# Nanobody variants against a colicin D immunity protein domain

The target is a colicin D immunity protein domain-containing protein from Staphylococcaceae.

Target sequence: MEDKEMLMMIIKDYIEKKITTEIFQRYYFSIYNFYIDYDELNEFDYENFKKVSELVDFYDDNDEVEYPHFNNRKYFDEKIHEIYNNLLY

Starting nanobody, numbered sequentially like the target: QVQLAESGGGLVQAGGSLRLSCAASGRTSDLDAEGWFRQAPGKERDFVAGISVSGRITYYADSVKGRFTITRDNYKNTLYLQMDSLKPEDTAVYYCKGLVEDYSVNSAYSVWGQGTLVTVSS

Predicted structure:
Amino acid sequence: MEDKEMLMMIIKDYIEKKITTEIFQRYYFSIYNFYIDYDELNEFDYENFKKVSELVDFYDDNDEVEYPHFNNRKYFDEKIHEIYNNLLY
Amino acid sequence: QVQLAESGGGLVQAGGSLRLSCAASGRTSDLDAEGWFRQAPGKERDFVAGISVSGRITYYADSVKGRFTITRDNYKNTLYLQMDSLKPEDTAVYYCKGLVEDYSVNSAYSVWGQGTLVTVSS
Repeated sequence: MEDKEMLMMIIKDYIEKKITTEIFQRYYFSIYNFYIDYDELNEFDYENFKKVSELVDFYDDNDEVEYPHFNNRKYFDEKIHEIYNNLLY
Repeated sequence: QVQLAESGGGLVQAGGSLRLSCAASGRTSDLDAEGWFRQAPGKERDFVAGISVSGRITYYADSVKGRFTITRDNYKNTLYLQMDSLKPEDTAVYYCKGLVEDYSVNSAYSVWGQGTLVTVSS
């Protein structure tokens, strides 16, 4: 399975609620950072997958220190969905 | 350019502990997520543990969960692997790996250390 397809599948599984947020964060972190060949990604795809990586890294449900509106579950889900749609091209 | 160098390997009896270090040098501001891999004799290099840039996410291979702990000291630019309750099957060359951002082409690449040998005797 190509690296882009693998990352897209993980994101899609989260969007469709086949995996929990915690499982999504851990799987995406592992695959994105340790199991893909970045030479296989164009600049647009890399930029979008990196945005997902940043969202995954900094999202925390129990986050009194990071309680701006950008770190709630609704915002997280909306951004993941937006990025997924960008990557469908 | 980023360079990684492992240390802390050695011979230890089963049930014992070791702490591996991975010192990063060079343009370490470009260094993102880091992890540990290991390669046992006659086997492929396998994932052991990883830590995200923020340190918020850690991930472990099932075979080491509860026994190994990955940490990072951002001031020292050093990645650690604390290995407790060691077993003979943990015998391997341990490598650190880092993801390095290449902002000039909006991409990334991986760098590896040279490895450090851990031998666990029964």

All structures and binding changes here are computed predictions for each variant, not measurements.

## 1. Position 57

The binder's I57, in CDR2, rests against target F29 and V56. Is the variant with I to Q at position 57 predicted to bind more strongly than the starting design?

Yes, more strongly, and it becomes the current lead. Q57 lies against target D57 and hydrogen-bonds to the backbone of target D57 and Y59. An amide can pair with exposed backbone groups as isoleucine cannot, which probably outweighs the lost hydrophobic contact.

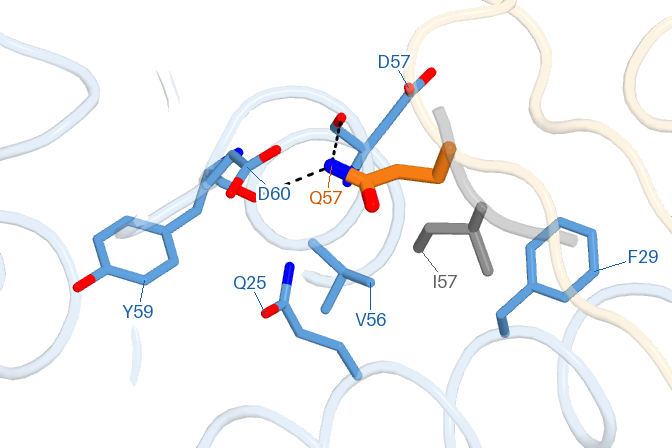
I to Q at position 57 near target F29, V56, D57 and Y59, with the old side chain gray, the new one orange and target residues blue. Only one of the repeated predictions is pictured each time, with dashes for its possible hydrogen bonds; some don't hold up in repeat predictions, and the text doesn't count them.

## 2. Positions 51, 99, 106 and 107

This variant combines I to T at position 51, L to G at 99, N to T at 106 and S to A at 107. In the lead, I51 grazes target F29, L99 contacts target N33 and Y38, N106 meets target E43 and hydrogen-bonds to E47, and S107 hydrogen-bonds to the target's Y38 backbone. Does the modelled binder become less sticky?

Yes, far less sticky, and the lead stays. No reliable binding arrangement emerges. Stripping a hydrophobic side chain and altering two hydrogen-bonding residues may undermine CDR3, but no single mutation can be blamed.

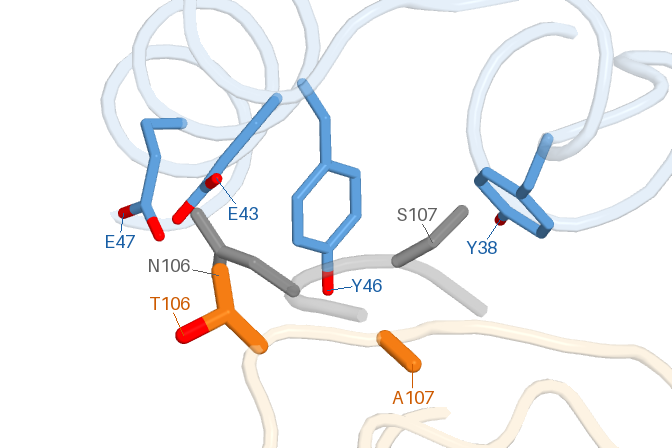
N to T at position 106 and S to A at 107, with target Y38, E43, Y46 and E47.

## 3. Position 107

The binder's S107, in CDR3, hydrogen-bonds to the backbone of target Y38. Is S to R at position 107 harmful or helpful to the predicted complex?

Harmful, so it is set aside. R107 only skims target Y38, D39, L41 and Y46, and binder L99 loses target N33. In these surroundings, the long side chain seems to give up serine's bond without finding a firm replacement.

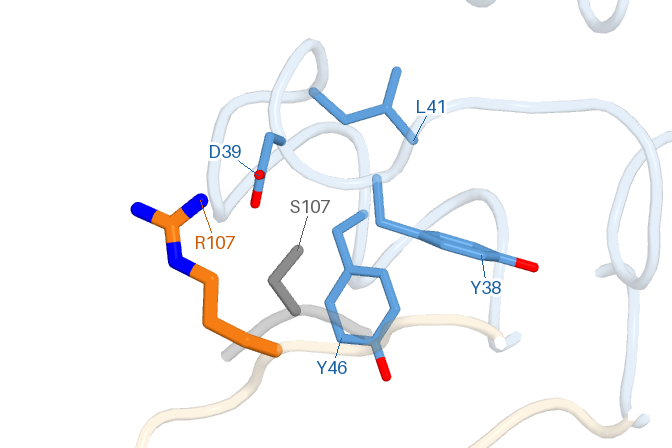
S to R at position 107, with target Y38, D39, L41 and Y46.

## 4. Positions 99, 101, 106 and 109

CDR3 receives L to G at position 99, E to D at 101, N to S at 106 and Y to G at 109. The lead's L99 contacts target N33 and Y38, its E101 forms a salt bridge with target K50, its N106 engages target E43 and E47, and its Y109 brushes target Y38. Does predicted binding rise?

No, it falls, and the lead is unchanged. The binder shifts position. Its D101 keeps the salt bridge and hydrogen-bonds to target Y32 and Y46, but G99 and S106 make only faint contacts and G109 makes none that last. Binder F47 also loses target F34. The smaller side chains together probably fill the interface less well.

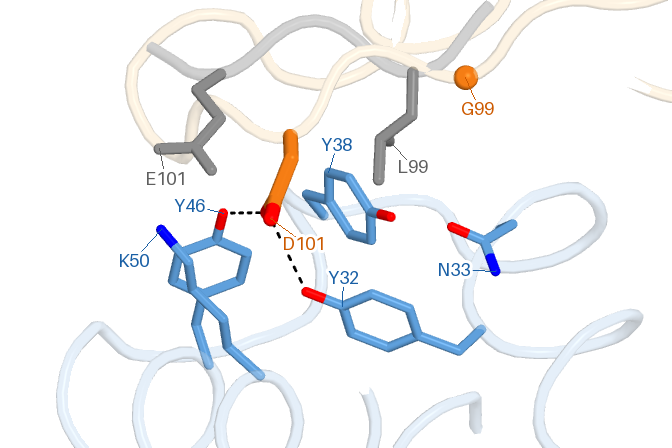
E to D at position 101 and L to G at 99, with target Y32, N33, Y38, Y46 and K50.

## 5. Position 105

The binder's V105, in CDR3, only brushes target E43. Going by predicted binding, is V to Q at position 105 one to keep or toss?

Toss it, as predicted binding worsens. The variant cannot be placed on the target with confidence, and valine's slight contact does not explain why.

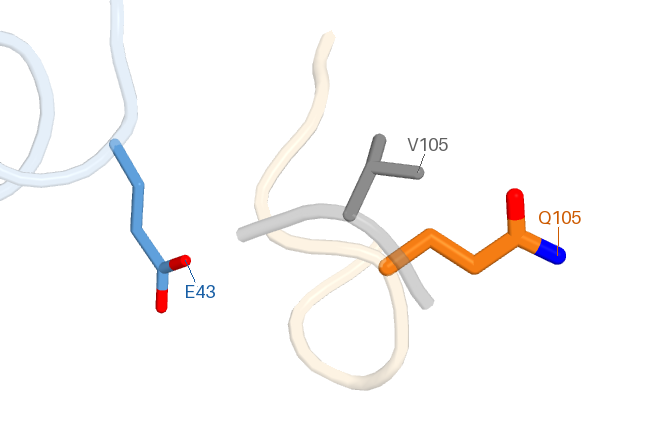
V to Q at position 105, with target E43.

## 6. Position 105

The lead still has V105, in marginal contact with target E43. Is the modelled binder improved by V to R at position 105?

It appears so, and this variant becomes the current lead. R105 forms a salt bridge with target D39, while binder L99 gains contact with target Y32. A positive charge likely suits this acidic stretch, offering something neither valine nor glutamine can.

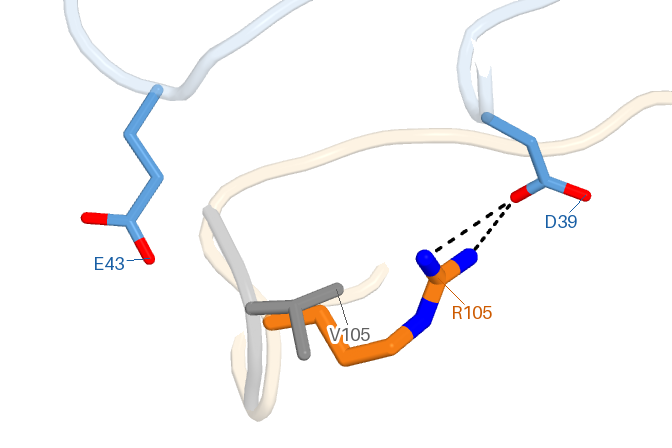
V to R at position 105, with target D39 and E43.

## 7. Positions 34, 52, 59 and 107

This variant has E to A at position 34, S to W at 52, Y to D at 59 and S to F at 107. The lead's E34 grazes target F29 and F34, and its S52 touches target F29 and hydrogen-bonds to D57. Its Y59 lies against target Q25, R26 and F29, and its S107 hydrogen-bonds with target Y38 and Y46. Is the variant predicted to bind more strongly than the current lead?

No, far more weakly, and it is dropped. No dependable complex is modelled. Replacing two small hydrogen-bonding serines with bulky rings could crowd the interface, though the four effects cannot be separated.

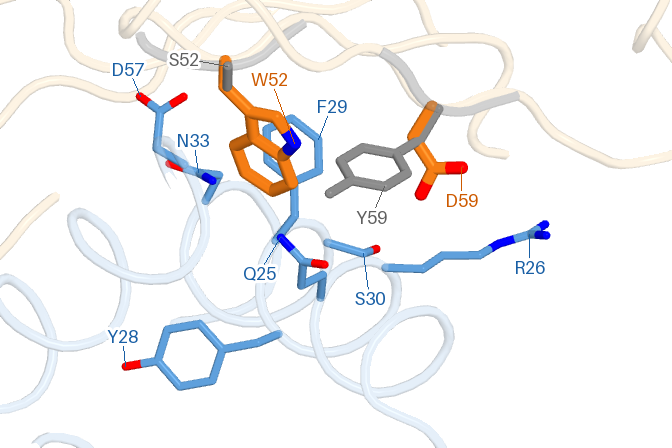
S to W at position 52 and Y to D at 59, overlaid on the earlier design's pose, with target Q25, R26, F29 and D57.

## 8. Position 50

The binder's G50, in CDR2, makes glancing contact with target F29. With G to S at position 50, does the modelled binder become less sticky?

Yes, much less sticky, so glycine stays. The variant has no convincing placement on the target. There may be no room for even a small side chain beside the target's F29 ring, or the binder's backbone may need glycine here.

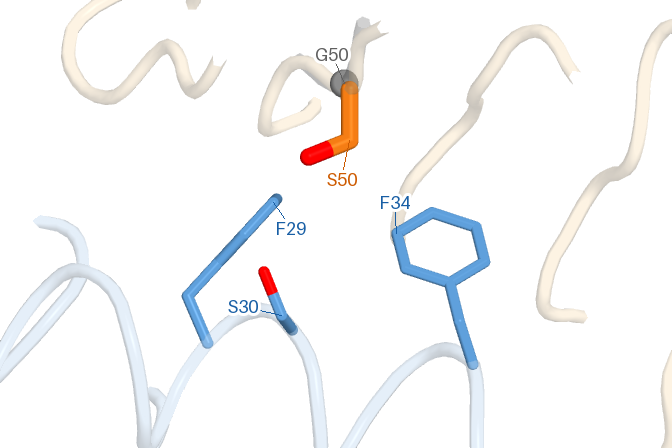
G to S at position 50, with target F29, S30 and F34.

## 9. Position 107

In the lead that carries R105, S107 hydrogen-bonds to the target's Y38 backbone and, through its own backbone, to target Y46. Is S to R at position 107 now harmful or helpful to the predicted complex?

Very harmful, and the lead stays. R107 forms a salt bridge with target D39, but both hydrogen bonds disappear and binder L99 loses target Y32. Since binder R105 already pairs with D39 in the lead, a second arginine there may add little to offset those losses.

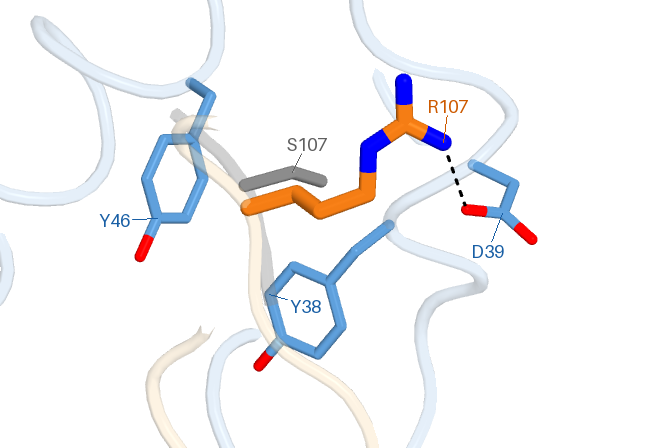
S to R at position 107, with target Y38, D39 and Y46.

## 10. Position 99

The binder's L99, in CDR3, nestles against target Y32, N33 and Y38. Does predicted binding rise after L to Y at position 99?

No, it falls sharply, and the mutation is not kept. The modelled complex becomes too uncertain to interpret. The larger ring may not fit with the rest of the binder as it stands.

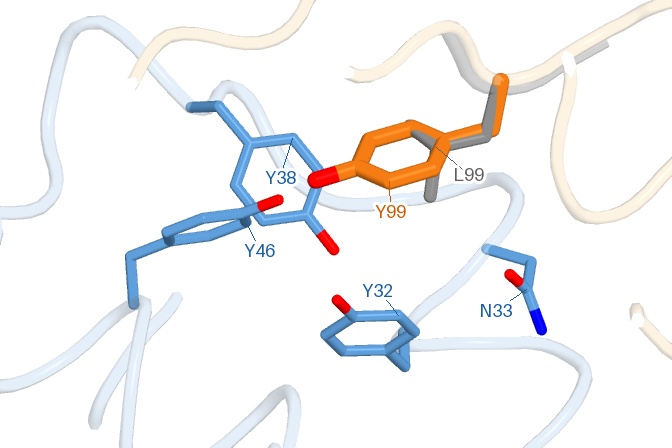
L to Y at position 99, overlaid on the earlier design's pose, with target Y32, N33, Y38 and Y46.

## 11. Position 105

The binder's R105 forms a salt bridge with target D39. Judged on predicted binding, should R to S at position 105 be kept or tossed?

Tossed, because predicted binding worsens greatly. S105 finds no lasting partner, and binder S107 loses its bonds to target Y38 and Y46. This suggests that arginine both supplies a charge and steadies the neighboring loop.

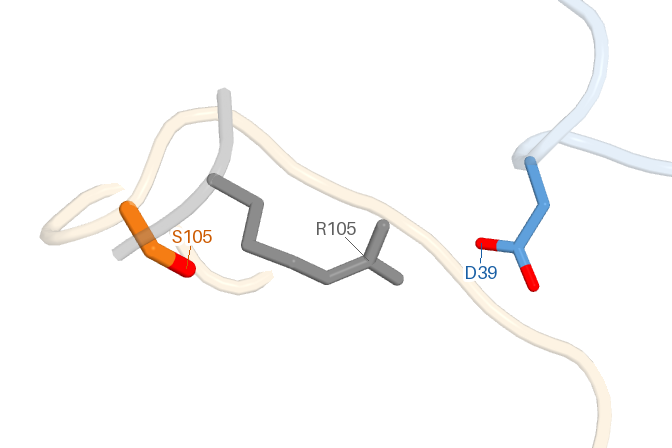
R to S at position 105, with target D39.

## 12. Position 53

The binder's V53, in CDR2, lightly touches target D57. Is the modelled binder improved by V to S at position 53?

It appears so, and the variant takes over as the current lead. S53 touches target D57 just as lightly, so the contacts do not explain the gain. A small polar residue may simply be more comfortable at this edge.

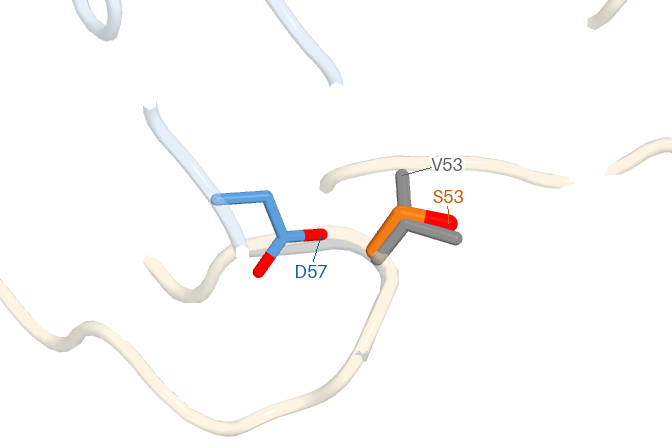
V to S at position 53, with target D57.

## 13. Positions 32, 58, 99 and 107

This variant combines D to G at position 32, T to I at 58, L to Y at 99 and S to R at 107. The lead's D32 and T58 have no stable target contacts. Its L99 sits against target Y32, N33 and Y38, and its S107 hydrogen-bonds with target Y38 and Y46. Is the variant predicted to bind more strongly than the current lead?

Yes, more strongly, and all four mutations are carried forward. Y99 lies against target Y32 and Y38 and hydrogen-bonds to Y32. R107 rests on target Y38 and bonds to the backbone of Y38 and L41, while binder A108 takes over the bond to target Y46. G32 and I58 make no steady contact.

Both Y99 and R107 lowered predicted binding when introduced singly into earlier leads. They may accommodate each other around target Y38, or depend on the changes at binder positions 32, 53 or 58, so the credit belongs to the combination.

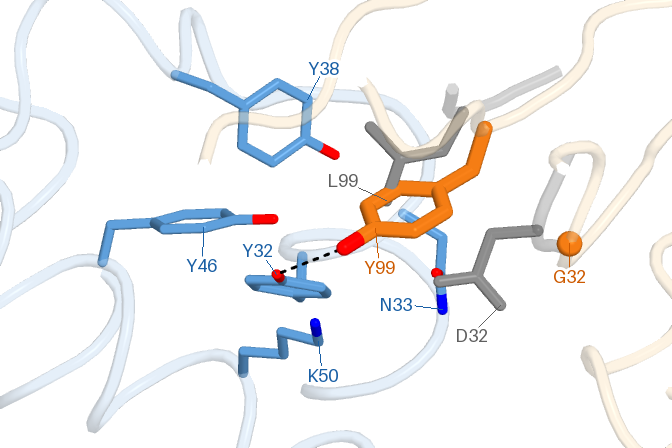
L to Y at position 99 and D to G at 32, with target Y32, N33, Y38, Y46 and K50.

## 14. Position 106

The binder's N106, in CDR3, hydrogen-bonds to target E43 and E47. With N to G at position 106, does the modelled binder become less sticky?

Yes, less sticky, so asparagine remains. G106 merely skims target E43 and Y46, and binder E101 fits less closely against target K50 while nearing the like-charged target E54. Losing the amide that links both glutamates probably loosens the loop.

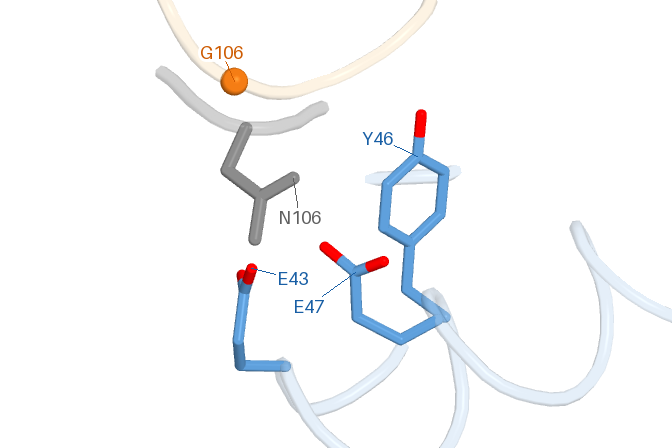
N to G at position 106, with target E43, Y46 and E47.

## 15. Position 59

The binder's Y59, in CDR2, leans on target R26 and F29. Is Y to N at position 59 harmful or helpful to the predicted complex?

Neither, as it is roughly neutral, and the lead keeps tyrosine. N59 retains both contacts and hydrogen-bonds to target S30 and the R26 backbone. However, binder A33 loses target F29, and binder Q57 trades its backbone partner from target D57 to V56. The gains and losses appear to cancel.

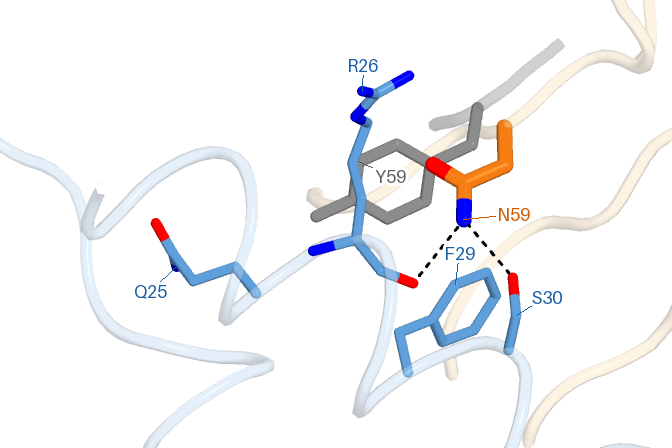
Y to N at position 59, with target R26, F29 and S30.

## 16. Position 56

The binder's R56, in CDR2, lies along target F58, hydrogen-bonds to its backbone and forms a salt bridge with target D63. Does predicted binding rise after R to I at position 56?

No, it stays about flat, and the lead keeps arginine. I56 rests against target F58 and D60 without either polar bond. Covering F58 may matter more than the salt bridge, since water competes for exposed charges.

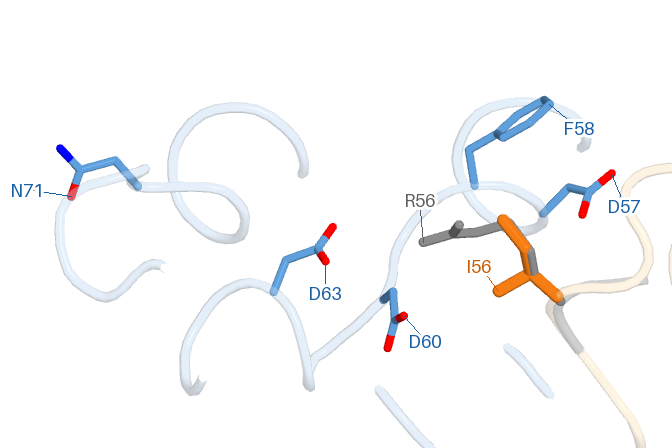
R to I at position 56, with target F58, D60 and D63.

## What this target wants from a binder

The best design is variant 13, predicted to bind far better than the start. It carries G32, S53, Q57, I58, Y99, R105 and R107.

Final sequence: QVQLAESGGGLVQAGGSLRLSCAASGRTSDLGAEGWFRQAPGKERDFVAGISSSGRQIYYADSVKGRFTITRDNYKNTLYLQMDSLKPEDTAVYYCKGYVEDYSRNRAYSVWGQGTLVTVSS

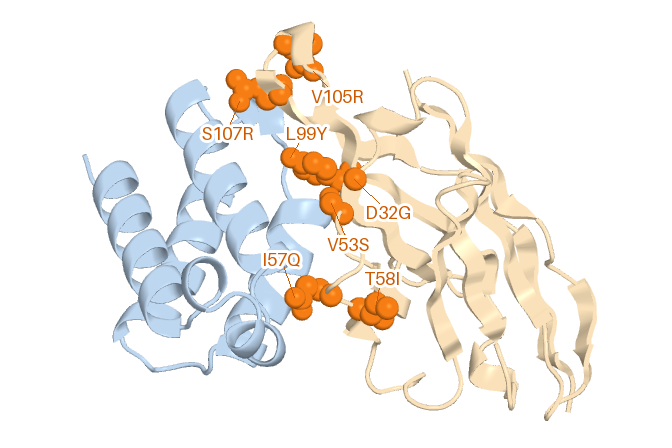
The whole final complex, with the target pale blue, the binder pale orange and side chains that differ from the start as orange spheres.

The predictions favor covering the target's aromatic residues and hydrogen-bonding around them. Binder A33 and Y59 meet target F29, while framework F37 and F47 and CDR3's K97 engage target F34. In CDR2, serines at 52 and 54 and glutamine at 57 supply hydrogen bonds around target D57. Position 59 tolerates asparagine, and position 56 accepts arginine or isoleucine against target F58.

In CDR3, the predictions favor an acid at 101 facing target K50 and asparagine at 106 for target E43 and E47. Arginine is the best residue tried at 105, although its salt bridge to target D39 is not among the final design's main contacts. Around target Y32 and Y38, leucine at 99 with serine at 107 is workable, while tyrosine and arginine are favored only within the final combination.

The predictions argue against serine at binder position 50, glutamine or serine at 105, glycine at 106, and introducing Y99 or R107 alone.